Reading side-chain swaps in a minibinder for NinG

The target is recombination protein NinG from Bacteroides.

Target sequence: MIRKLKSKKNDLKTKLDTVFSRYIRLRDVRPDGTFTCISCNKVLPYNQSDCGHYINRKHMSTRFSEKNCNAQCRSCNRYDEGNIQGYRRGLIAKYGESTVVLLESMKNQVNKISDYEYEAMIDHYRKEVKRLKKEKGIK

Starting binder sequence: MSEEKKEVIEEFFKLMLKELKKSGGGLSNWTMQLFFDALADYLDKEGGFSAEEAKEAAELFLAFLNEYIEKAEEEEEEEEEEEEE

Folding the sequences together gives this model.
């Protein structure tokens, strides 16, 4: 029984990861179909964006934080270890230094996400993804 | 940071907790994110908080939050112990 509950929670976490990442990429794309990489400032097409995490995604307290996650190019995210110095500068420019300091402070916070919370977030971001795709003309 | 600034952070926490109770919502990961976003905006808008002071404010706010969570968990445990059978 406990093993079945943990398996369901892993499935919910995977579903949320997928839809949340899609939401972030859609949030950060401009109407012309391009985004600015949070860490290196390159302007690239939407299909070359990743959902990059400033505080590593292993930290559940910030994994689904909308300010911790921003569109990032593959070069920075996959091949430059996230370009953390550039990311920090980009976050300060976007949100202010207090936001960055708070994200850094939150990473060690104990985080428990219930199945109900996962389901609520999944539903919310599915609706947001649908809305943003229609608004920005992206399939 | 000064005792005056610490009092501001405590009052901020109390205000956010009051708003949570009015909404009928419980404390969740999502509402915690909203609290931190609101705190960050406050620290940036009000000025007078250095980056080091913002870190101290975050740590103090986390201490209040964790104490609130622990208190709620203790109340649940006491209710379970008081139930018959």
């Amino acid at each position: 029984m406990i093993r079945k509950l943990k398996s369901k929670k892993n499935d919910l976490k995977t579903k949320l990861d997928t839809v949340f990442s899609r939401y972030i990429r859609l949030r950060d794309v401009r109407p012309d179909g391009t985004f600015t990489c949070i860490s290196c400032n390159k302007v690239l097409p939407y299909n070359q964006s990743d959902c990059g995490h400033y505080i590593n995604r292993k930290h559940m307290s910030t994994r689904f934080s909308e300010k911790n996650c921003n569109a990032q190019c593959r070069s920075c995210n996959r091949y430059d270890e996230g370009n953390i110095q550039g990311y920090r500068r980009g976050l300060i420019a976007k949100y202010g230094e207090s936001t960055v300091v708070l994200l850094e402070s939150m990473k060690n916070q104990v985080n428990k996400i219930s199945d109900y919370e996962y389901e609520a977030m999944i539903d919310h971001y599915r609706k947001e993804v649908k809305r943003l795709k229609k608004e920005k003309g992206i399939k | 940071m000064s005792e005056e600034k610490k009092e501001v952070i405590e009052e901020f926490f109390k205000l956010m907790l009051k708003e949570l109770k009015k909404s009928g919502g419980g404390l969740s990961n999502w509402t915690m994110q909203l609290f931190f976003d609101a705190l960050a905006d406050y620290l940036d808008k009000e000025g007078g908080f250095s980056a080091e002071e913002a870190k101290e404010a975050a740590e103090l706010f986390l201490a209040f939050l964790n104490e609130y969570i622990e208190k709620a968990e203790e109340e649940e445990e006491e209710e379970e112990e008081e139930e018959e059978e």

Nothing here is measured; every structure and outcome is a prediction.

In the computational model, do the binder swaps L39I, L62Q and E73H together tighten or loosen the complex?

Result: They loosen the modelled complex greatly, leaving no reliable placement for the binder. In the starting binder, L39 rests on target L102 and L62 on target S105 and Q109, while E73 only grazes target K112. Reshaping one leucine and making the other polar may spoil that packing, though no single swap can be blamed. The start remains the parent sequence, on which mutants are built until one improves on it.

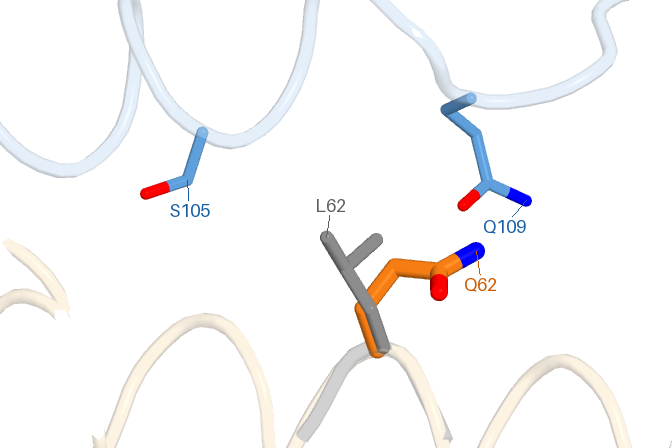
L62Q near target S105 and Q109, with the mutant laid onto the earlier pose, the old side chain gray, the new one orange and target residues blue. Here and below, any dashes link polar atoms that lie close in one sampled model; the text follows the consensus of the predictions, so the two can differ.

What is A40D likely to do to binding?

Result: Likely diminish it sharply. The binder's A40, in helix 2, fits against target S98 and T99, and the mutant finds no convincing pose. Aspartate probably brings too much bulk and charge for this snug spot.

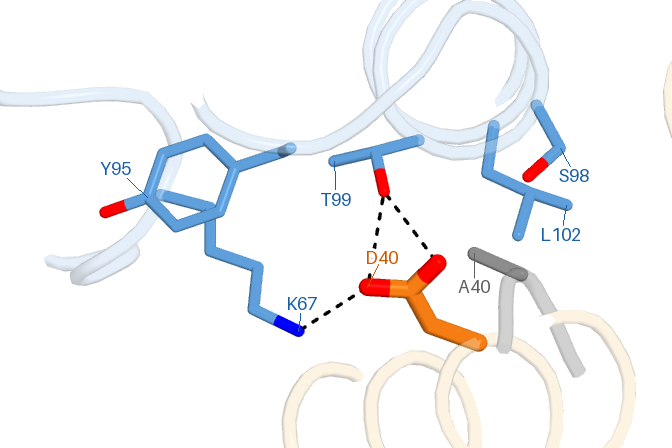
A40D among target K67, S98, T99 and L102.

Is D41E harmful or helpful?

Result: Helpful, the prediction says. Binder D41 brushes target K67, whereas the longer glutamate keeps no lasting contact. Elsewhere, binder N29 gains packing against target M121, but the contacts offer no clear explanation. D41E joins the parent sequence.

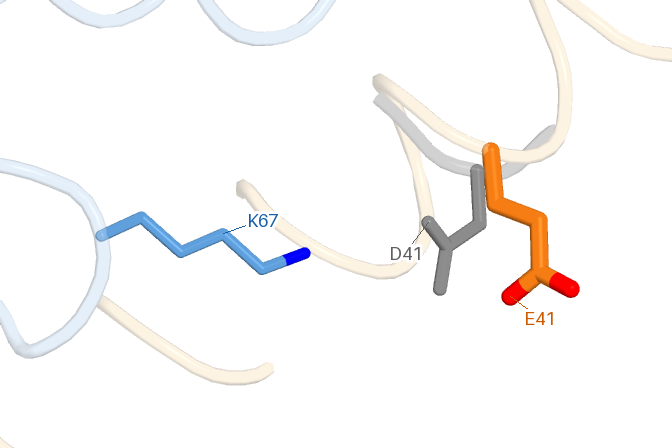
D41E beside target K67.

Would the D44E mutant bind better or worse than the parent sequence?

Result: Worse; predicted binding drops. Binder D44 packs against target S98 and hydrogen-bonds to its side chain and backbone. Glutamate keeps both bonds and reaches target G96 and the E97 backbone, but gives up the S98 packing. Touching more residues need not mean a better fit, and this mutant is set aside.

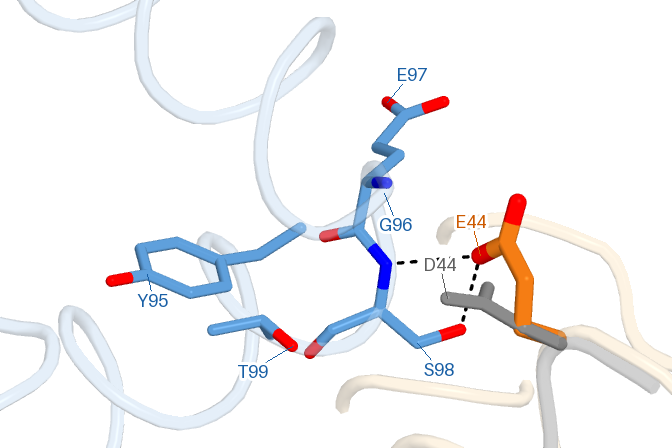
D44E with target G96, E97 and S98.

Do N29H and M32Y tighten or loosen the modelled complex?

Result: They loosen it considerably in the model. Like the asparagine it replaces, binder H29 hydrogen-bonds to target N111, makes a backbone bond with E117 and touches M121. Binder M32 has no steady partner here, while tyrosine lies against target M106 and Q109. These contacts do not explain the loss, although the rigid ring may be hard to accommodate.

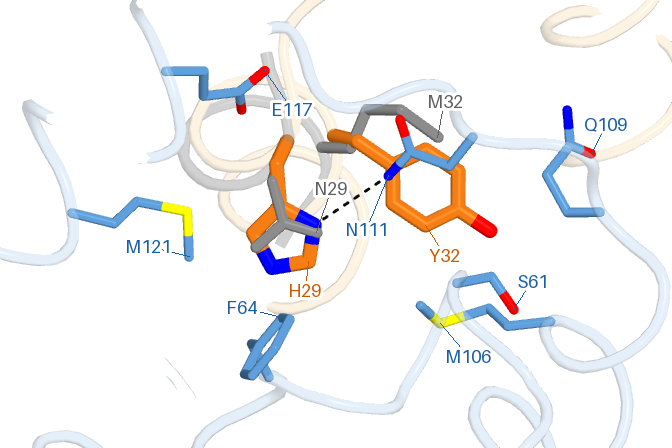
N29H and M32Y with target M106, Q109, N111, E117 and M121.

What are F36M, A54L and L65Y likely to do to binding?

Result: Likely enhance it. Binder M36 keeps the phenylalanine's contacts with target L102 and M106, and binder Y65 only skims target Q109. The clearest change is in helix 3, where A54 hardly reaches the target but leucine packs against target E97, S98 and V101. Filling that space plausibly helps, though the swaps are not tested separately. Binder N29 also shifts its packing from target M121 to N111 and I113, and binder W30 gains a backbone hydrogen bond with target E117. All three swaps enter the parent sequence.

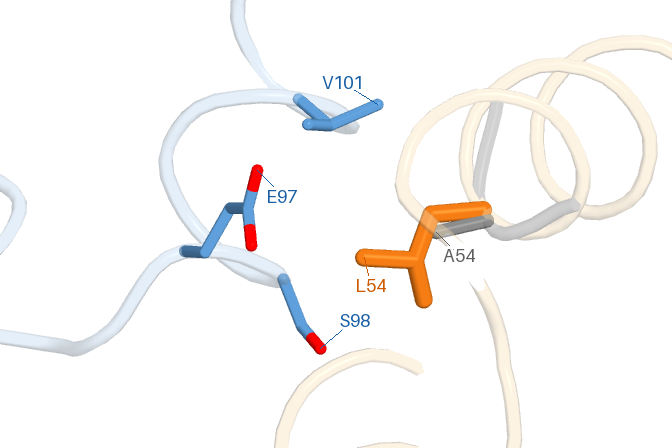
A54L with target E97, S98 and V101.

Is the pairing of M32Y and L62Y harmful or helpful?

Result: Harmful, by prediction. In the current parent sequence, M32 nestles among target S61, M106, Q109 and N111, and L62 covers target S105, M106 and Q109. Each tyrosine adds a hydrogen bond, Y32 to target Q109 and Y62 to the target V110 backbone, yet both pack only against Q109. The new bonds seem a poor exchange for the broader fit of the nonaromatic side chains.

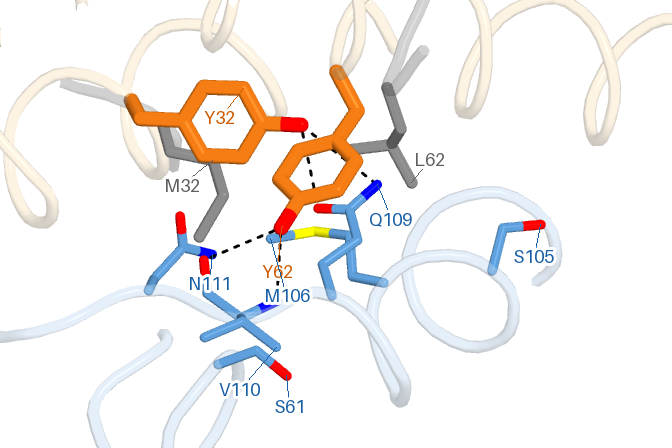
M32Y and L62Y with target S61, S105, M106, Q109, V110 and N111.

Would a mutant with L62Y alone bind better or worse than the parent sequence?

Result: Much worse; predicted binding falls steeply. The tyrosine keeps target M106 and Q109 but loses S105, and binder M32 comes away from target M106 and Q109. The larger ring appears to disturb its neighbour's packing as well as its own, and leucine stays.

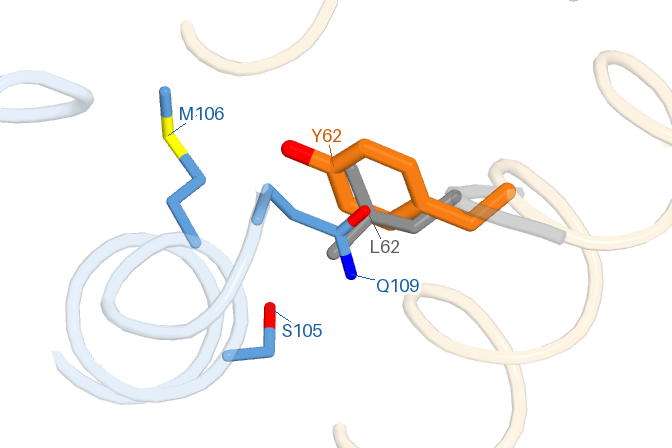
L62Y with target S105, M106 and Q109.

In the model, do M32N and D37P tighten or loosen the complex?

Result: They loosen it so much that no dependable pose is predicted. M32N puts a short polar group where methionine packs against target M106 and its surroundings. D37P removes the charge behind a salt bridge to target K67 and places proline, which cannot donate a backbone hydrogen bond, within helix 2. Either swap could be responsible.

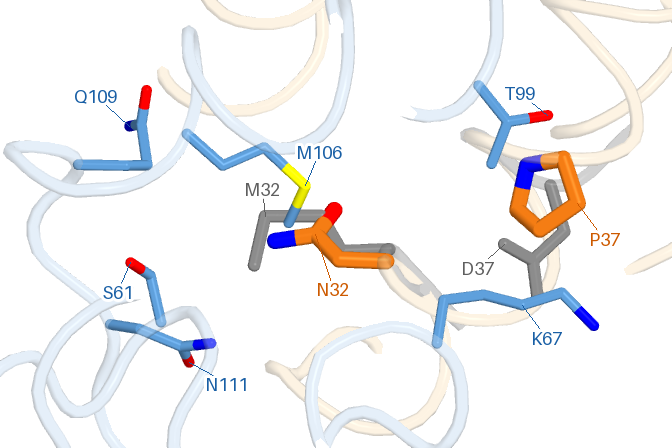
M32N and D37P with target S61, K67, M106, Q109 and N111.

What are E19R, N29H and D44N likely to do to binding?

Result: Likely nothing much. Binder position 19, in helix 1, makes no regular target contact with either side chain, and H29 reproduces the asparagine's contacts with target N111, I113 and E117. Binder N44 keeps the hydrogen bond to target S98 and adds packing and backbone bonds around target Y95, G96 and S98. The swaps look tolerable, unless their effects cancel, and the parent sequence is unchanged.

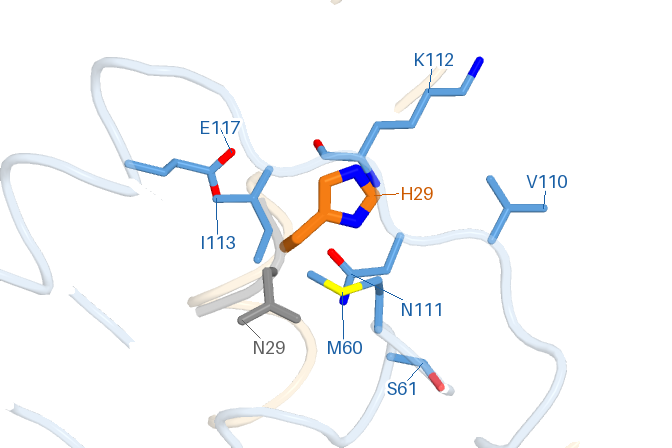
N29H with target S61, N111, I113 and E117.

Is S28N harmful or helpful?

Result: Neither, as far as the model can tell. Serine and asparagine both lean on target E117 from this binder loop, so one small polar residue seems to serve as well as the other. The parent sequence stays as it is.

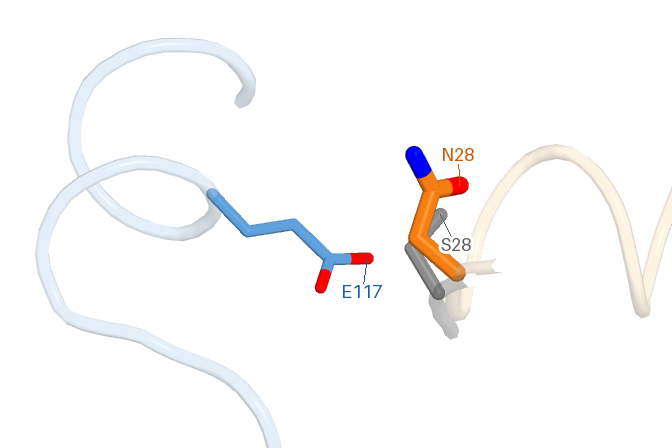
S28N beside target E117.

Would a mutant carrying S28A, Q33E and A40F bind better or worse than the parent sequence?

Result: Far worse by prediction, with no trustworthy pose. In the parent sequence, S28 touches target E117, Q33 lies against target S65, and A40 sits close to target S98 and T99. A phenyl ring in the alanine's small space is a natural suspect, given A40D, but the new charge at 33 or the lost hydroxyl at 28 may also matter.

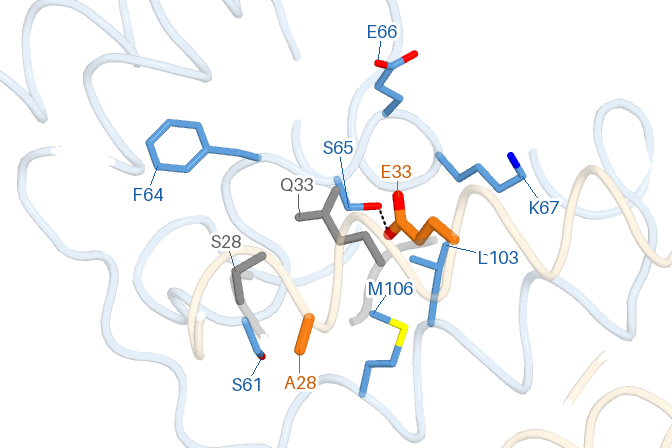
Q33E and S28A, with target residues including S61, S65, E66 and K67.

Do S28L, L43N and K55L tighten or loosen the computed complex?

Result: They loosen it markedly in the model, despite new contacts. Binder N43 hydrogen-bonds to target S98 and binder L55 packs against target S105, where the old residues make only glancing contact. However, L28 nearly lets go of target E117, binder N29 loses its packing with target N111 and I113, and binder M32 leaves target Q109. Losses around the start of helix 2 may outweigh the gains.

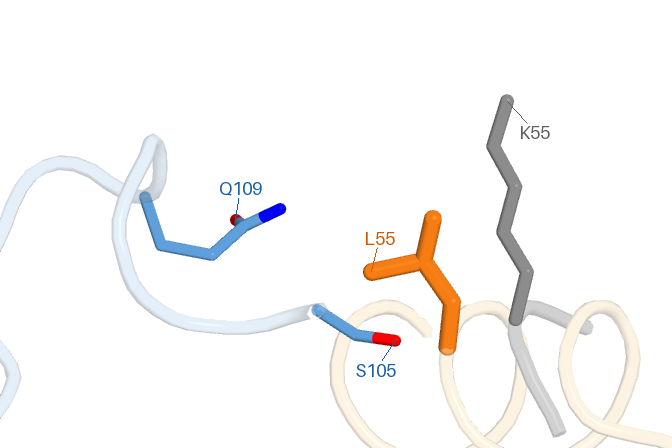
K55L with target S105 and Q109, the old binder laid onto the new pose.

What is A58Q likely to do to binding?

Result: Likely diminish it severely; the model cannot place the mutant with any assurance. Binder A58, in helix 3, presses its methyl group against target L102. A long polar side chain probably lacks room on this hydrophobic patch, which binder M36 and L39 also share.

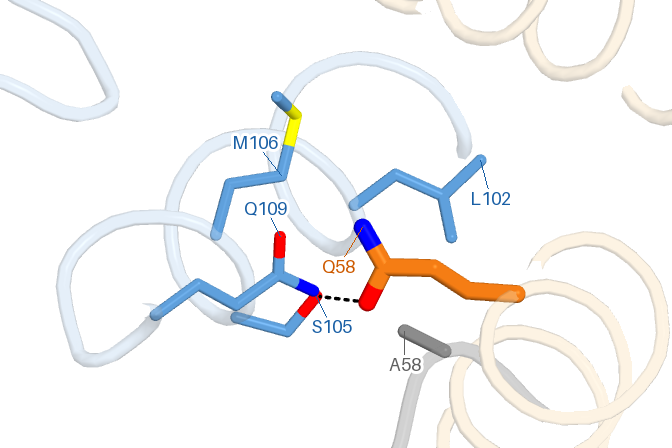
A58Q with target L102, S105, M106 and Q109.

Is D44V harmful or helpful?

Result: Very harmful, according to the model, which settles on no clear pose. Binder D44 hydrogen-bonds to target S98, as glutamate and asparagine also do at this position. Valine's side chain cannot, and its branched shape is less suited to a helix, so either property may contribute.

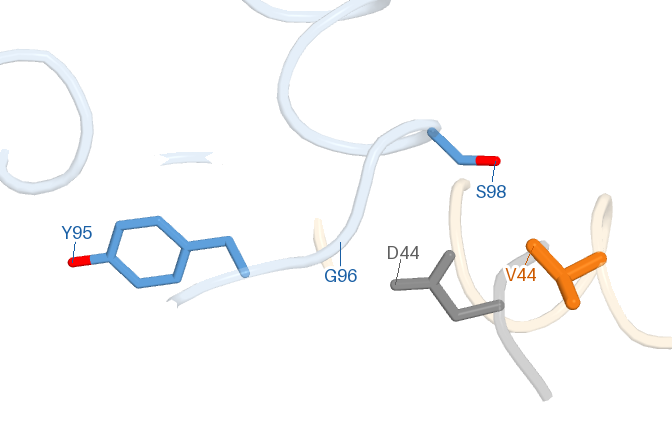
D44V with target Y95, G96 and S98.

Would the mutant with S28Y, N29A and L39P bind better or worse than the parent sequence?

Result: Far worse; no credible complex is predicted. S28Y puts a large ring beside target E117, N29A removes the side chain that engages target N111 and I113, and L39P replaces a leucine resting on target L102 with a helix breaker. Their shares of the damage cannot be separated.

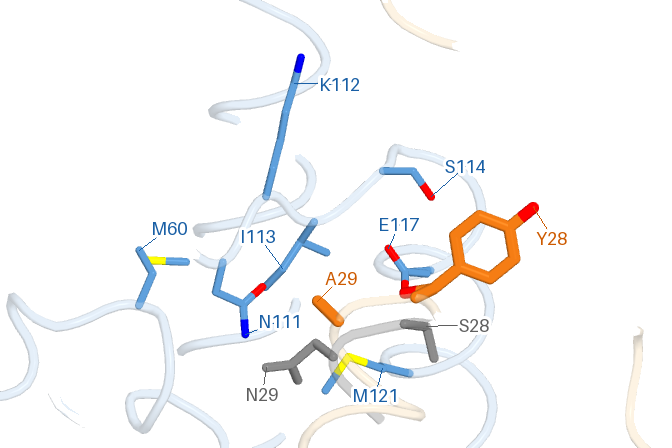
N29A and S28Y with target N111, I113, E117 and M121.

In the model, do S28N, D44E and K55R tighten or loosen the complex?

Result: They tighten the modelled complex. Binder N28 stays against target E117. E44 keeps the hydrogen bond to target S98, adds one to its backbone and packs against target G96 and S98. R55 settles onto target V101, which the lysine only brushes. Alone, S28N is neutral and D44E is harmful in an earlier parent sequence, so the gain may come from arginine, from the combination, or from changed surroundings such as binder L54. All three swaps are carried forward.

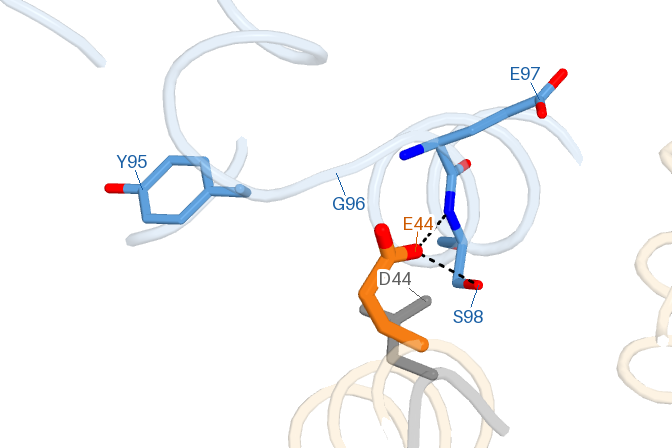
D44E with target Y95, G96, E97 and S98.

What are N29H and A51V likely to do to binding?

Result: Likely enhance it. Binder H29 retains the contacts with target N111, I113 and E117, adds packing against target S61, and hydrogen-bonds to the S61 backbone and to N111. Binder position 51 only grazes target E97 and V101, as alanine or valine. The contacts point toward histidine, but it is never tested alone and also appears in a neutral mutant and a much poorer one. Both swaps are kept.

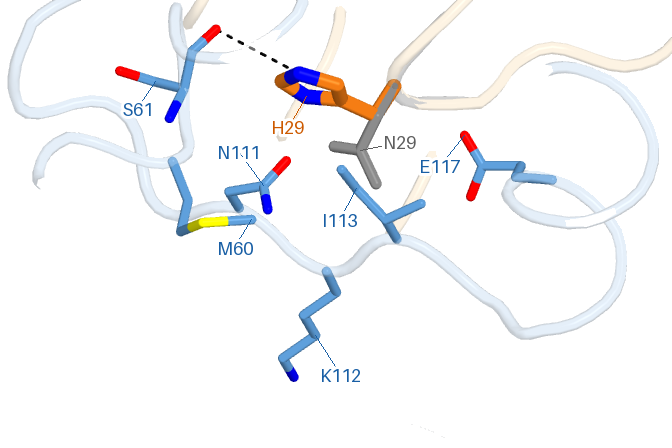
N29H with target M60, S61, N111, I113 and E117.

The best design overall carries S28N, N29H, F36M, D41E, D44E, A51V, A54L, K55R and L65Y. It is predicted to bind far better than the start, through a confidently modelled interface.

Final binder sequence: MSEEKKEVIEEFFKLMLKELKKSGGGLNHWTMQLFMDALAEYLEKEGGFSVEELREAAELFLAFYNEYIEKAEEEEEEEEEEEEE

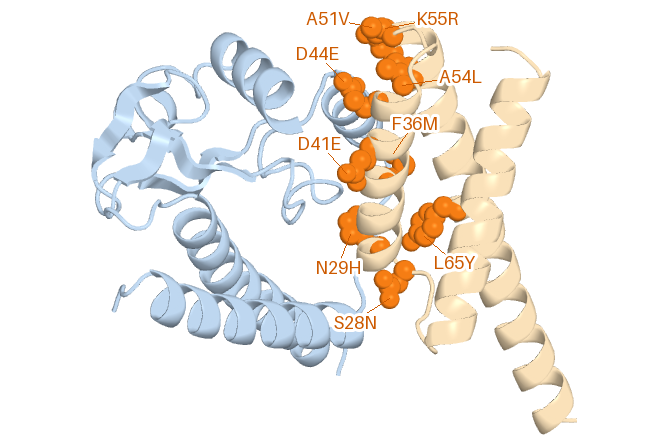
The whole final complex, with the target pale blue, the binder pale orange and side chains that differ from the start as orange spheres.

The predictions favor a binder whose helices 2 and 3 cover target V101, L102 and M106 with nonaromatic hydrophobic side chains: methionine at binder positions 32 and 36, leucine at 39, 54 and 62, and small alanines at 40 and 58. Nearby, binder W30 lies across target A120, M121 and H124, though no mutant tests it.

Around this core, they favor polar partners. Binder position 44 suits a side chain that hydrogen-bonds to target S98, position 29 a histidine or asparagine against target N111 and I113, and position 28 a small polar residue beside target E117. The best design also pairs D37 with target K67, bonds N66 to target Q109 and rests R55 on target V101.

Single swaps argue against aspartate at binder position 40, valine at 44, glutamine at 58 and tyrosine at 62. Combined swaps also caution against tyrosine at 32, bulky residues at 28 or 40, and proline within helix 2. Above all, the predictions favor preserving close packing over adding hydrogen bonds at its expense.